Mutations in a minibinder against bacterial acylphosphatase

Target, a bacterial acylphosphatase: MALAITGRVQGVGYRWWFEGQARRYGLDGWVRNRRDGSVEALISGPRAAVQTVIRRAQDGPPAARVEAVRSSPAEAPEAPGFRRKPTV

Starting minibinder, 83 residues: MSLLTKKKKETLEKIKALAEEGKIEELIKAAKEFIELIEASGNKRVAEFLKGMHPLFVAAYKNGELTDEDVQDLINTMSNYVN

The predicted pose of the binder on its target:
Amino acid sequence: MALAITGRVQGVGYRWWFEGQARRYGLDGWVRNRRDGSVEALISGPRAAVQTVIRRAQDGPPAARVEAVRSSPAEAPEAPGFRRKPTV
Amino acid sequence: MSLLTKKKKETLEKIKALAEEGKIEELIKAAKEFIELIEASGNKRVAEFLKGMHPLFVAAYKNGELTDEDVQDLINTMSNYVN
């Protein structure tokens, strides 16, 4: 699943928080900032775990103000594991 | 300004300086000091978040995966909790 996350989500630890969630639930993929101010993620794993992380993405770390989490079908990540990627 | 707020600000400035000097191991220790000050301030939710974030930062450093963007993101993140 690909996620597009908008709101006050950069500079507040959102990528680190999201990595923590993805690793806790054993998901593969990645997370990155985009230059438009949004956070983009790819997550792959058991359906229940993916859906749990999507729901939790609305919360974020304490300083975040998440306005929307949009999910869509996507191709699997190129490699196992979870990583942070450079801003695009 | 409270004594804890002053100490948080001082620790954050120390972290910024260590980042500029490339002293990441010292930065990691100073970040732990900052988390302890947050906890002493009674902000348990923020302390829990930063305690979760800190080992991910340490792992990235040890694995050679820590970037300048990661370091700046840590600094910006902690800046939200000084006051």

The site combines a target helix bearing Arg15, Trp16, Trp17 and Glu19 with the loops around Gly13 and Pro62, plus Arg84 and Thr87 near the target's C terminus. The binder meets it with helices 3 and 4. Every structure and binding outcome here is computed rather than measured. Each variant is made from, and compared with, the parent sequence, meaning the best design so far.

Variant 1. V46L/F57S/E69W/N76H. In the parent, binder Val46 rests on target Pro62, Phe57 on target Trp16, Glu69 pairs with target Arg15 and hydrogen-bonds to Thr87, and Asn76 grazes target Gly11. Swapping in these mutations is predicted to leave a far weaker binder. No reliable bound arrangement emerges. Lost aromatic packing and lost charge pairing are both plausible causes.

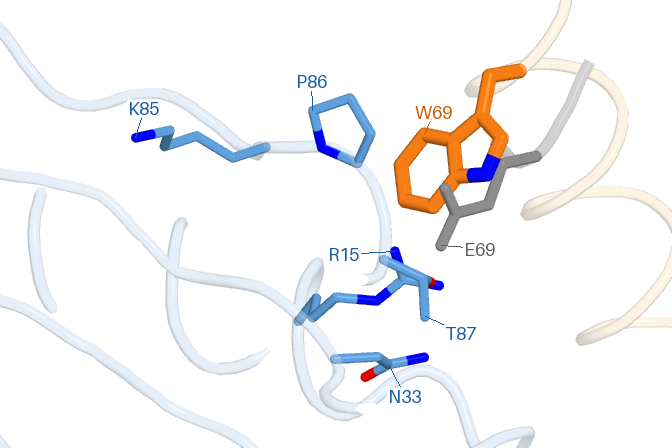
E69W, with the old side chain gray, the new one orange, and target Arg15, Asn33, Pro86 and Thr87 blue. In every panel, a dashed line is a polar contact in that particular model; the text follows the consensus of the predictions, so the two can differ.

Variant 2. K29V. Binder Lys29, in helix 2, has no lasting contact with the target. Versus the parent sequence, K29V is predicted to bind about equally well. Valine also stays out of the interface, which probably explains the tolerance. The mutation is not kept.

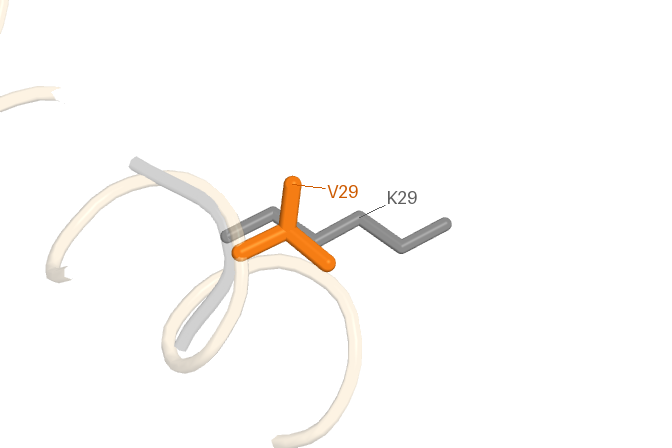
K29V, with no target residue near enough to draw.

Variant 3. K6R/K29V/F49H/K51A. The binder lysines lie off the interface, while Phe49 in helix 3 nestles against target Gly13, Trp17, Pro61 and Pro62. Computed binding strength seems lower than for the parent. His49 hydrogen-bonds to the target Val12 backbone but loses Trp17, and binder Met53 gains contact with target Gly13. A smaller, more polar ring may suit this hydrophobic patch less well, though F49H is not tested alone.

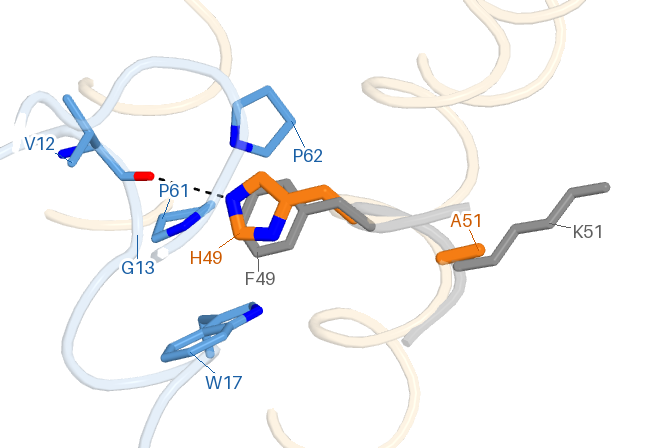
F49H/K51A, with target Val12, Gly13, Trp17, Pro61 and Pro62.

Variant 4. Y81I. Binder Tyr81, in helix 4, lies against target Pro62 and Ala63 and hydrogen-bonds to the Ala63 backbone. In this variant, the modelled interaction is weakened. Ile81 makes no steady contact, and the binder also loses the links from its Glu69, Asp73 and Asn80 to target Arg15, Trp16 and Ala63, respectively, although binder Leu66 now meets Trp16. Tyrosine's reach and hydroxyl may help seat the whole helix.

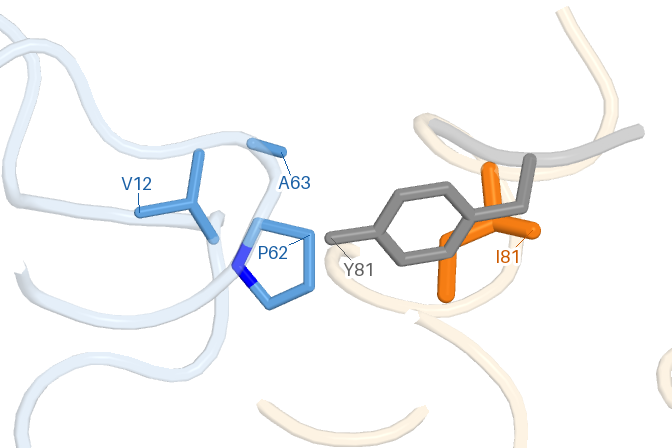
Y81I, with target Val12, Pro62 and Ala63.

Variant 5. E69W. Binder Glu69, in helix 4, forms a salt bridge with target Arg15 and hydrogen-bonds to the side chain and backbone of target Thr87. I'd call E69W a heavy loser for predicted binding. Trp69 only brushes target Arg15, Asn33 and Thr87, suggesting that a bulky neutral ring cannot replace the carboxylate. This mutation alone could account for a loss like that of variant 1.

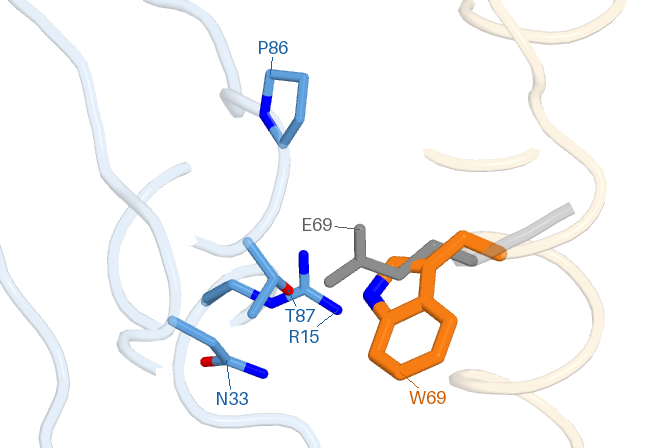
E69W, with target Arg15, Asn33, Pro86 and Thr87.

Variant 6. R45Y/V46I/F49L/L56A. In binder helix 3, Arg45, Val46 and Phe49 gather around target Pro62, and Leu56 leans on target Trp16 and Glu19. Swapping in this set is expected to leave a much weaker binder. Its placement on the target is uncertain. Shrinking positions 49 and 56 may remove useful hydrophobic surface, but the individual effects cannot be separated.

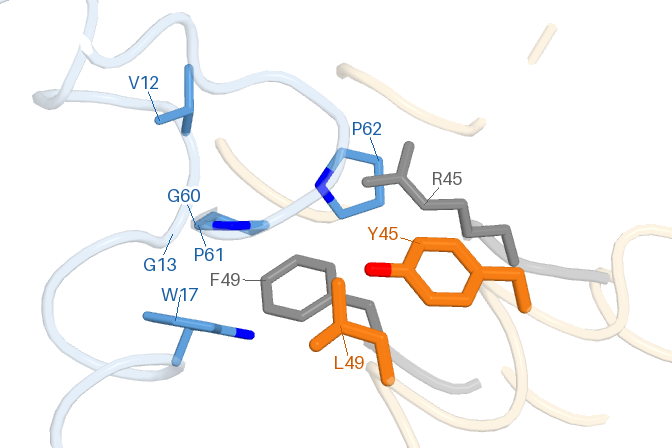
R45Y/F49L, with target Gly13, Trp17, Pro61 and Pro62.

Variant 7. R45K/F49K/L56R/D73T. Binder Arg45 and Phe49 touch target Pro62, Leu56 touches target Trp16 and Glu19, and binder Asp73 pairs with target Arg15 and hydrogen-bonds to Trp16. Versus the parent, this variant binds far worse in the prediction. There is no trustworthy complex to inspect. Putting charges at packing positions and removing an acid beside an arginine could each be costly.

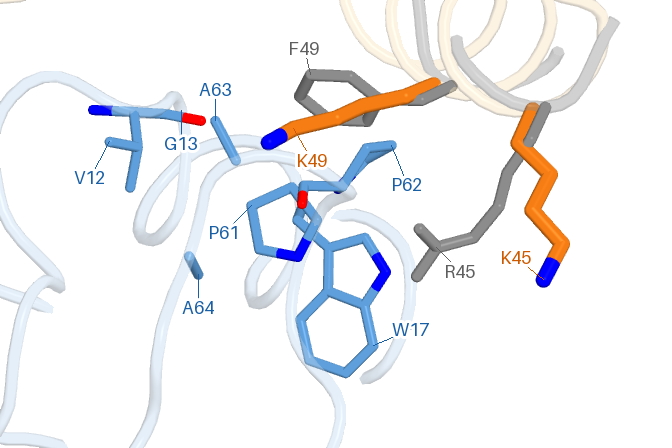
R45K/F49K laid onto the parent's pose, with target Gly13, Trp17, Pro61 and Pro62.

Variant 8. L3I/E20K/L56R/D73E. Binder Leu3 and Glu20, in helix 1, are off the interface, while Leu56 and Asp73 both engage the target helix. Predicted binding strength seems far lower than for the parent. Yet Arg56 pairs with target Glu19 and hydrogen-bonds to the Trp16 backbone, and Glu73 still pairs with target Arg15. However, Glu73 packs against Trp16 without the former hydrogen bond, and binder Glu69 loses its salt bridge to Arg15. The longer acid may upset this network, though L56R could also be responsible.

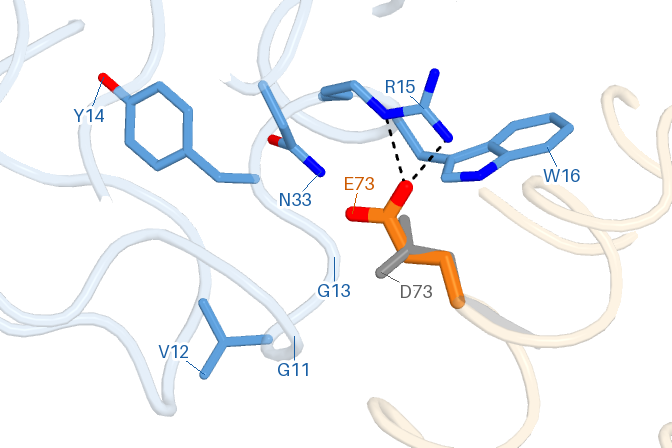
D73E, with target Gly13, Arg15, Trp16 and Asn33.

Variant 9. R45P/F49V/D70S/D73N. Binder Arg45 and Phe49 contact the target's Pro62 loop, while Asp70 and Asp73 pair with target Arg84 and Arg15, respectively, and both meet Trp16. In this variant, the computed interaction is greatly weakened. No dependable binding mode appears. Lost acids, a lost ring and a proline in helix 3 may all contribute.

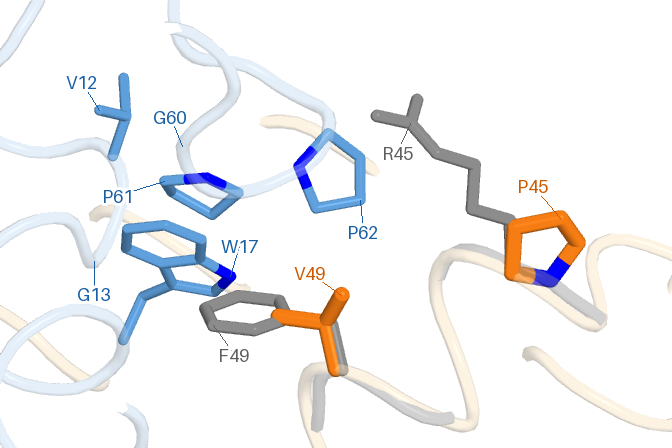
R45P/F49V laid onto the parent's pose, with target Gly13, Trp17, Pro61 and Pro62.

Variant 10. R45I/E65D/L66G/D73H. Binder Arg45 touches target Pro62, and Asp73 holds target Arg15 and Trp16. In the binder loop before helix 4, Glu65 skims target Arg84 and Leu66 skims Trp16. I'd call this set a loser for modelled binding, by a wide margin. The complex is too uncertain to read. Losing Asp73 is one candidate cause, and a loop loosened by glycine is another.

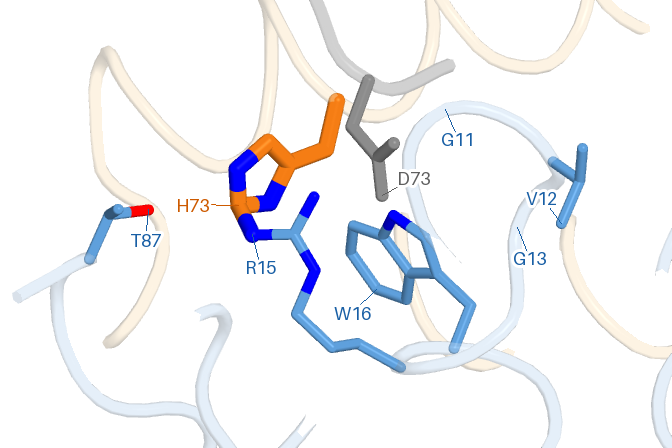
D73H, with target Gly13, Arg15, Trp16 and Thr87.

Variant 11. A60S. Binder Ala60, in helix 3, only just reaches target Arg84. Swapping in A60S is predicted to give a stronger binder. Ser60 hydrogen-bonds to Arg84, so the added hydroxyl probably turns a marginal contact into a useful one with little extra bulk. A60S joins the parent sequence.

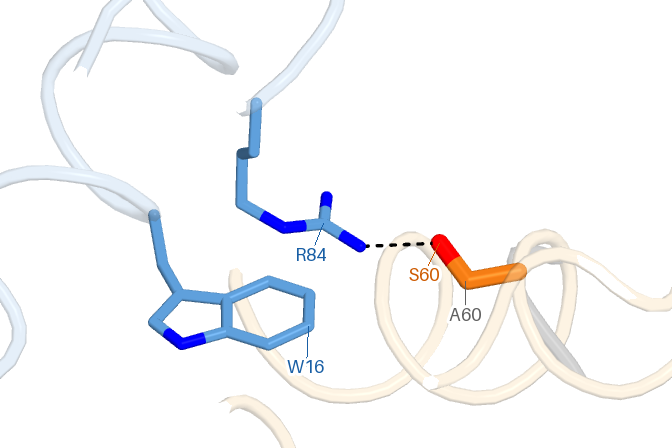
A60S, with target Trp16 and Arg84.

Variant 12. V46N/E69G/T77E/Y81F. Binder Val46 and Tyr81 meet the target's Pro62 loop, and Glu69 holds target Arg15 and Thr87. Binder Thr77 sits against target Val12 and Gly13, hydrogen-bonding to the latter's backbone. Versus the parent, this variant is expected to bind much worse. It finds no convincing position on the target. The Glu69 carboxylate and the hydroxyls at 77 and 81 disappear together, so the blame cannot be assigned.

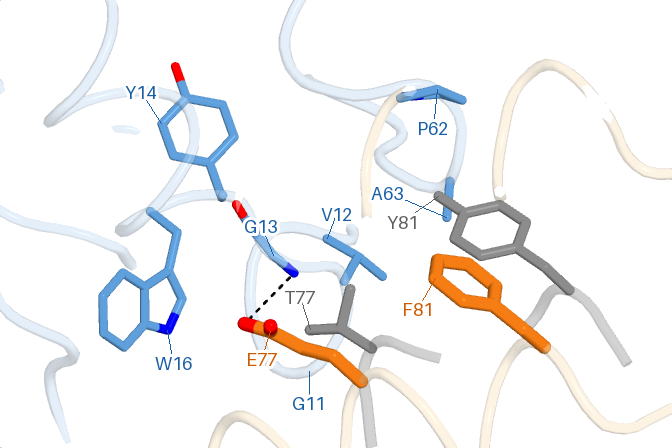
T77E/Y81F, with target Val12, Gly13, Pro62 and Ala63.

Variant 13. D73F. Binder Asp73, in helix 4, links target Arg15 and Trp16 through a salt bridge and a hydrogen bond. Modelled binding strength seems far lower than for the parent. The bound geometry is unresolved. Phenylalanine can make neither polar interaction, and its bulk probably crowds the start of the target helix.

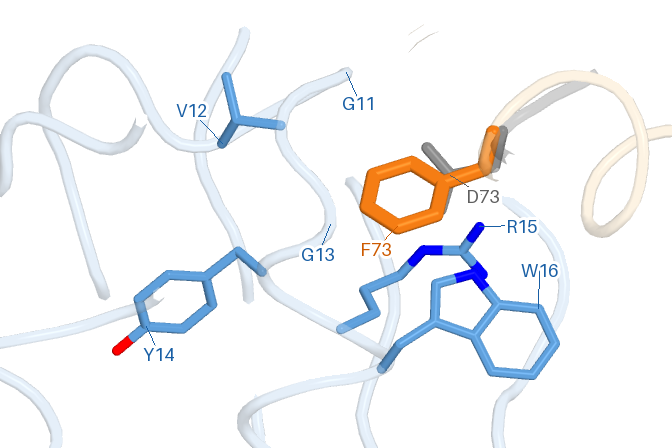
D73F laid onto the parent's pose, with target Gly13, Tyr14, Arg15 and Trp16.

Variant 14. L56Y. Binder Leu56, in helix 3, rests against target Trp16 and Glu19. In this variant, the predicted interaction is sharply weakened. Tyr56 keeps those partners and also reaches target Gly20 and Arg23, so the contacts do not explain the loss. Touching more of the target need not mean fitting it better.

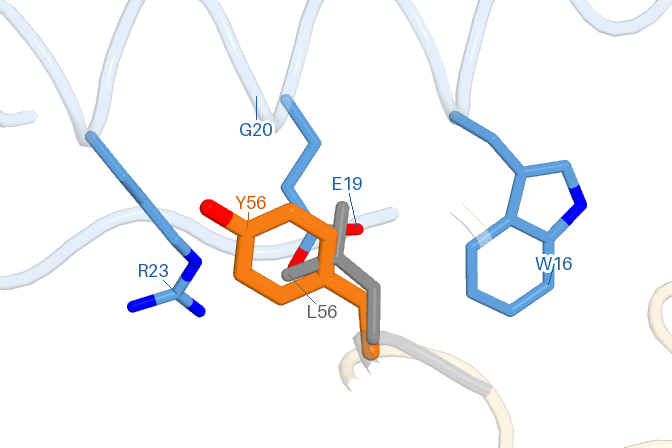
L56Y, with target Trp16, Glu19, Gly20 and Arg23.

Variant 15. V46A. Binder Val46, early in helix 3, presses on target Pro62. I'd call V46A a winner for predicted binding. Ala46 hardly reaches Pro62, and no new contact accounts for the gain. Alanine favors helices more than the beta-branched valine does, which may steady helix 3. V46A is carried forward with A60S.

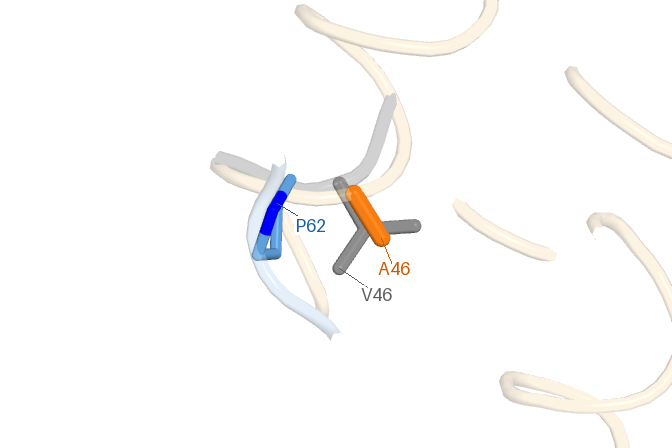
V46A, with target Pro62.

Variant 16. K7Q. Binder Lys7, in helix 1, has no regular partner on the target. Swapping in K7Q is expected to leave an about equally good binder. Gln7 has no partner either, so this charge appears to matter little. The parent is unchanged.

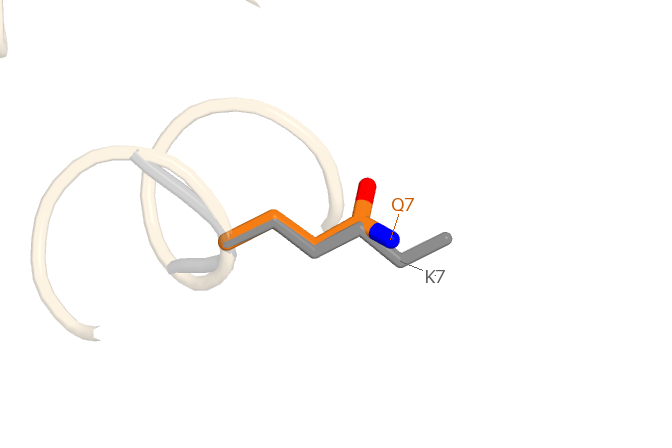
K7Q, with no target residue within drawing range.

Variant 17. K44L. Binder Lys44, in helix 3, makes no sustained target contact. Versus the parent, K44L is computed to bind about equally well. Leu44 also stays off the target, while binder Arg45 loses its contact with target Pro62, hinting that this contact is dispensable. The parent stays as it is.

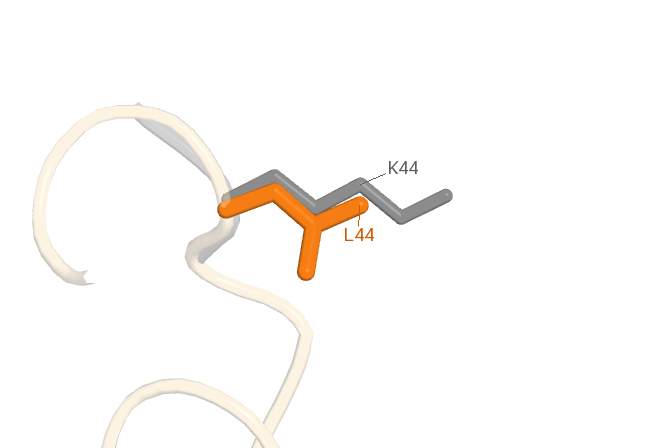
K44L, with no target residue close enough to show.

Variant 18. K6R/K44L/P55A/N63E. Binder Lys6 is in helix 1 and the others are in helix 3, all without steady target contact. Predicted binding strength seems higher than for the parent. The new residues also stay off the target, so contacts offer no explanation. Replacing Pro55 may regularize helix 3, and Glu63 may complement the arginine-rich site from a distance, but neither is tested alone. All four mutations are kept.

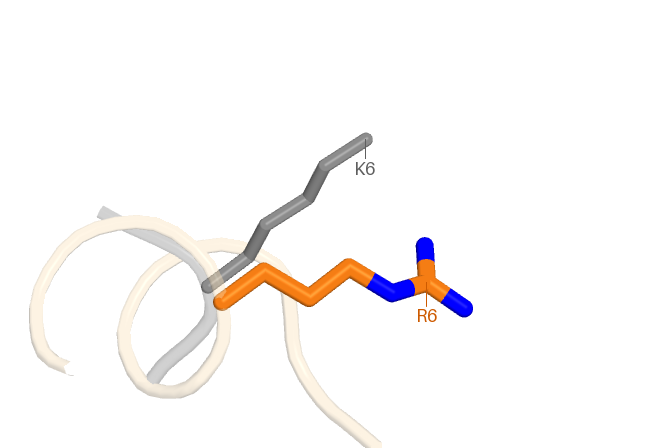
K6R, with no target residue near enough to draw.

Variant 19. D73N. Binder Asp73 pairs with target Arg15 and hydrogen-bonds to target Trp16. In this variant, the modelled interaction is weakened. Asn73 keeps the hydrogen bond but loses the salt bridge. Since the side chains are nearly the same size, the charge itself probably matters, while the retained shape and hydrogen bond may explain why the loss is milder than with D73F.

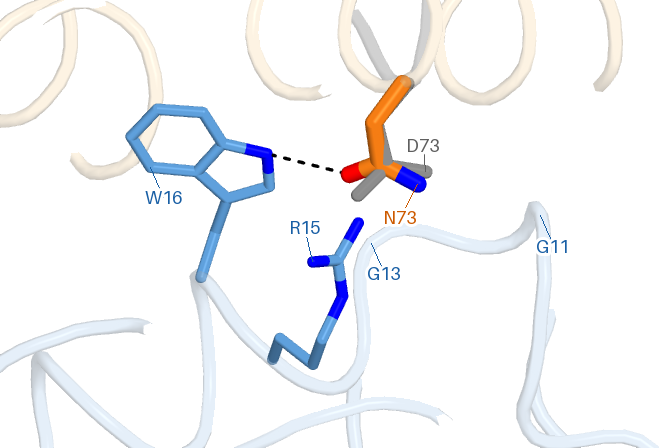
D73N, with target Gly11, Gly13, Arg15 and Trp16.

The best design is variant 18, which carries K6R/K44L/V46A/P55A/A60S/N63E. It is predicted to bind far better than the starting design, and its interface is modelled with confidence.

Final sequence: MSLLTRKKKETLEKIKALAEEGKIEELIKAAKEFIELIEASGNLRAAEFLKGMHALFVASYKEGELTDEDVQDLINTMSNYVN

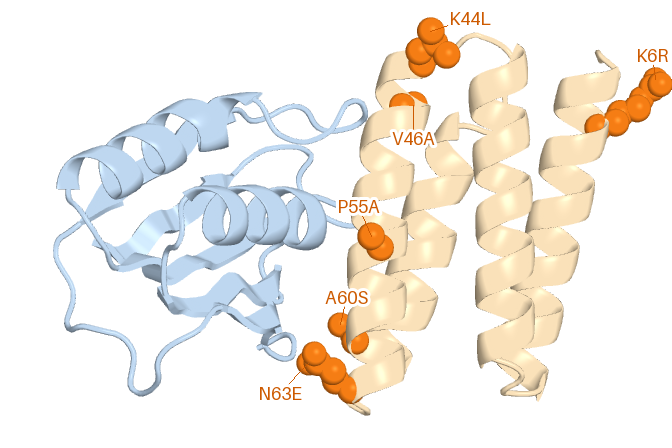
The final complex, with the target pale blue, the binder pale orange and the side chains that differ from the start as orange spheres.

Against this target, the predictions favor acids on binder helix 4: glutamate at 69 for target Arg15 and Thr87, and aspartate at 73 for target Arg15 and Trp16. They also favor tyrosine at 81 against target Pro62 and Ala63, and leucine at 56 against target Trp16 and Glu19. Single mutations support each of these, whereas the case for phenylalanine at 49, among target Trp17, Pro61 and Pro62, rests on combined changes.

The rest of the modelled interface is not probed residue by residue. It includes binder Met53 and Phe57 on target Trp16, binder Asp70 paired with target Arg84, and binder Thr77 and Asn80 bonding to the backbone of the target's Gly11 to Gly13 loop.

At the edges, the predictions favor small side chains, with serine at 60 for target Arg84 and alanine at 46 beside target Pro62, and possibly helix-forming residues elsewhere in helix 3. They disfavor tryptophan at 69, neutral or bulky residues at 73, tyrosine at 56, isoleucine at 81, and replacing several interface residues at once.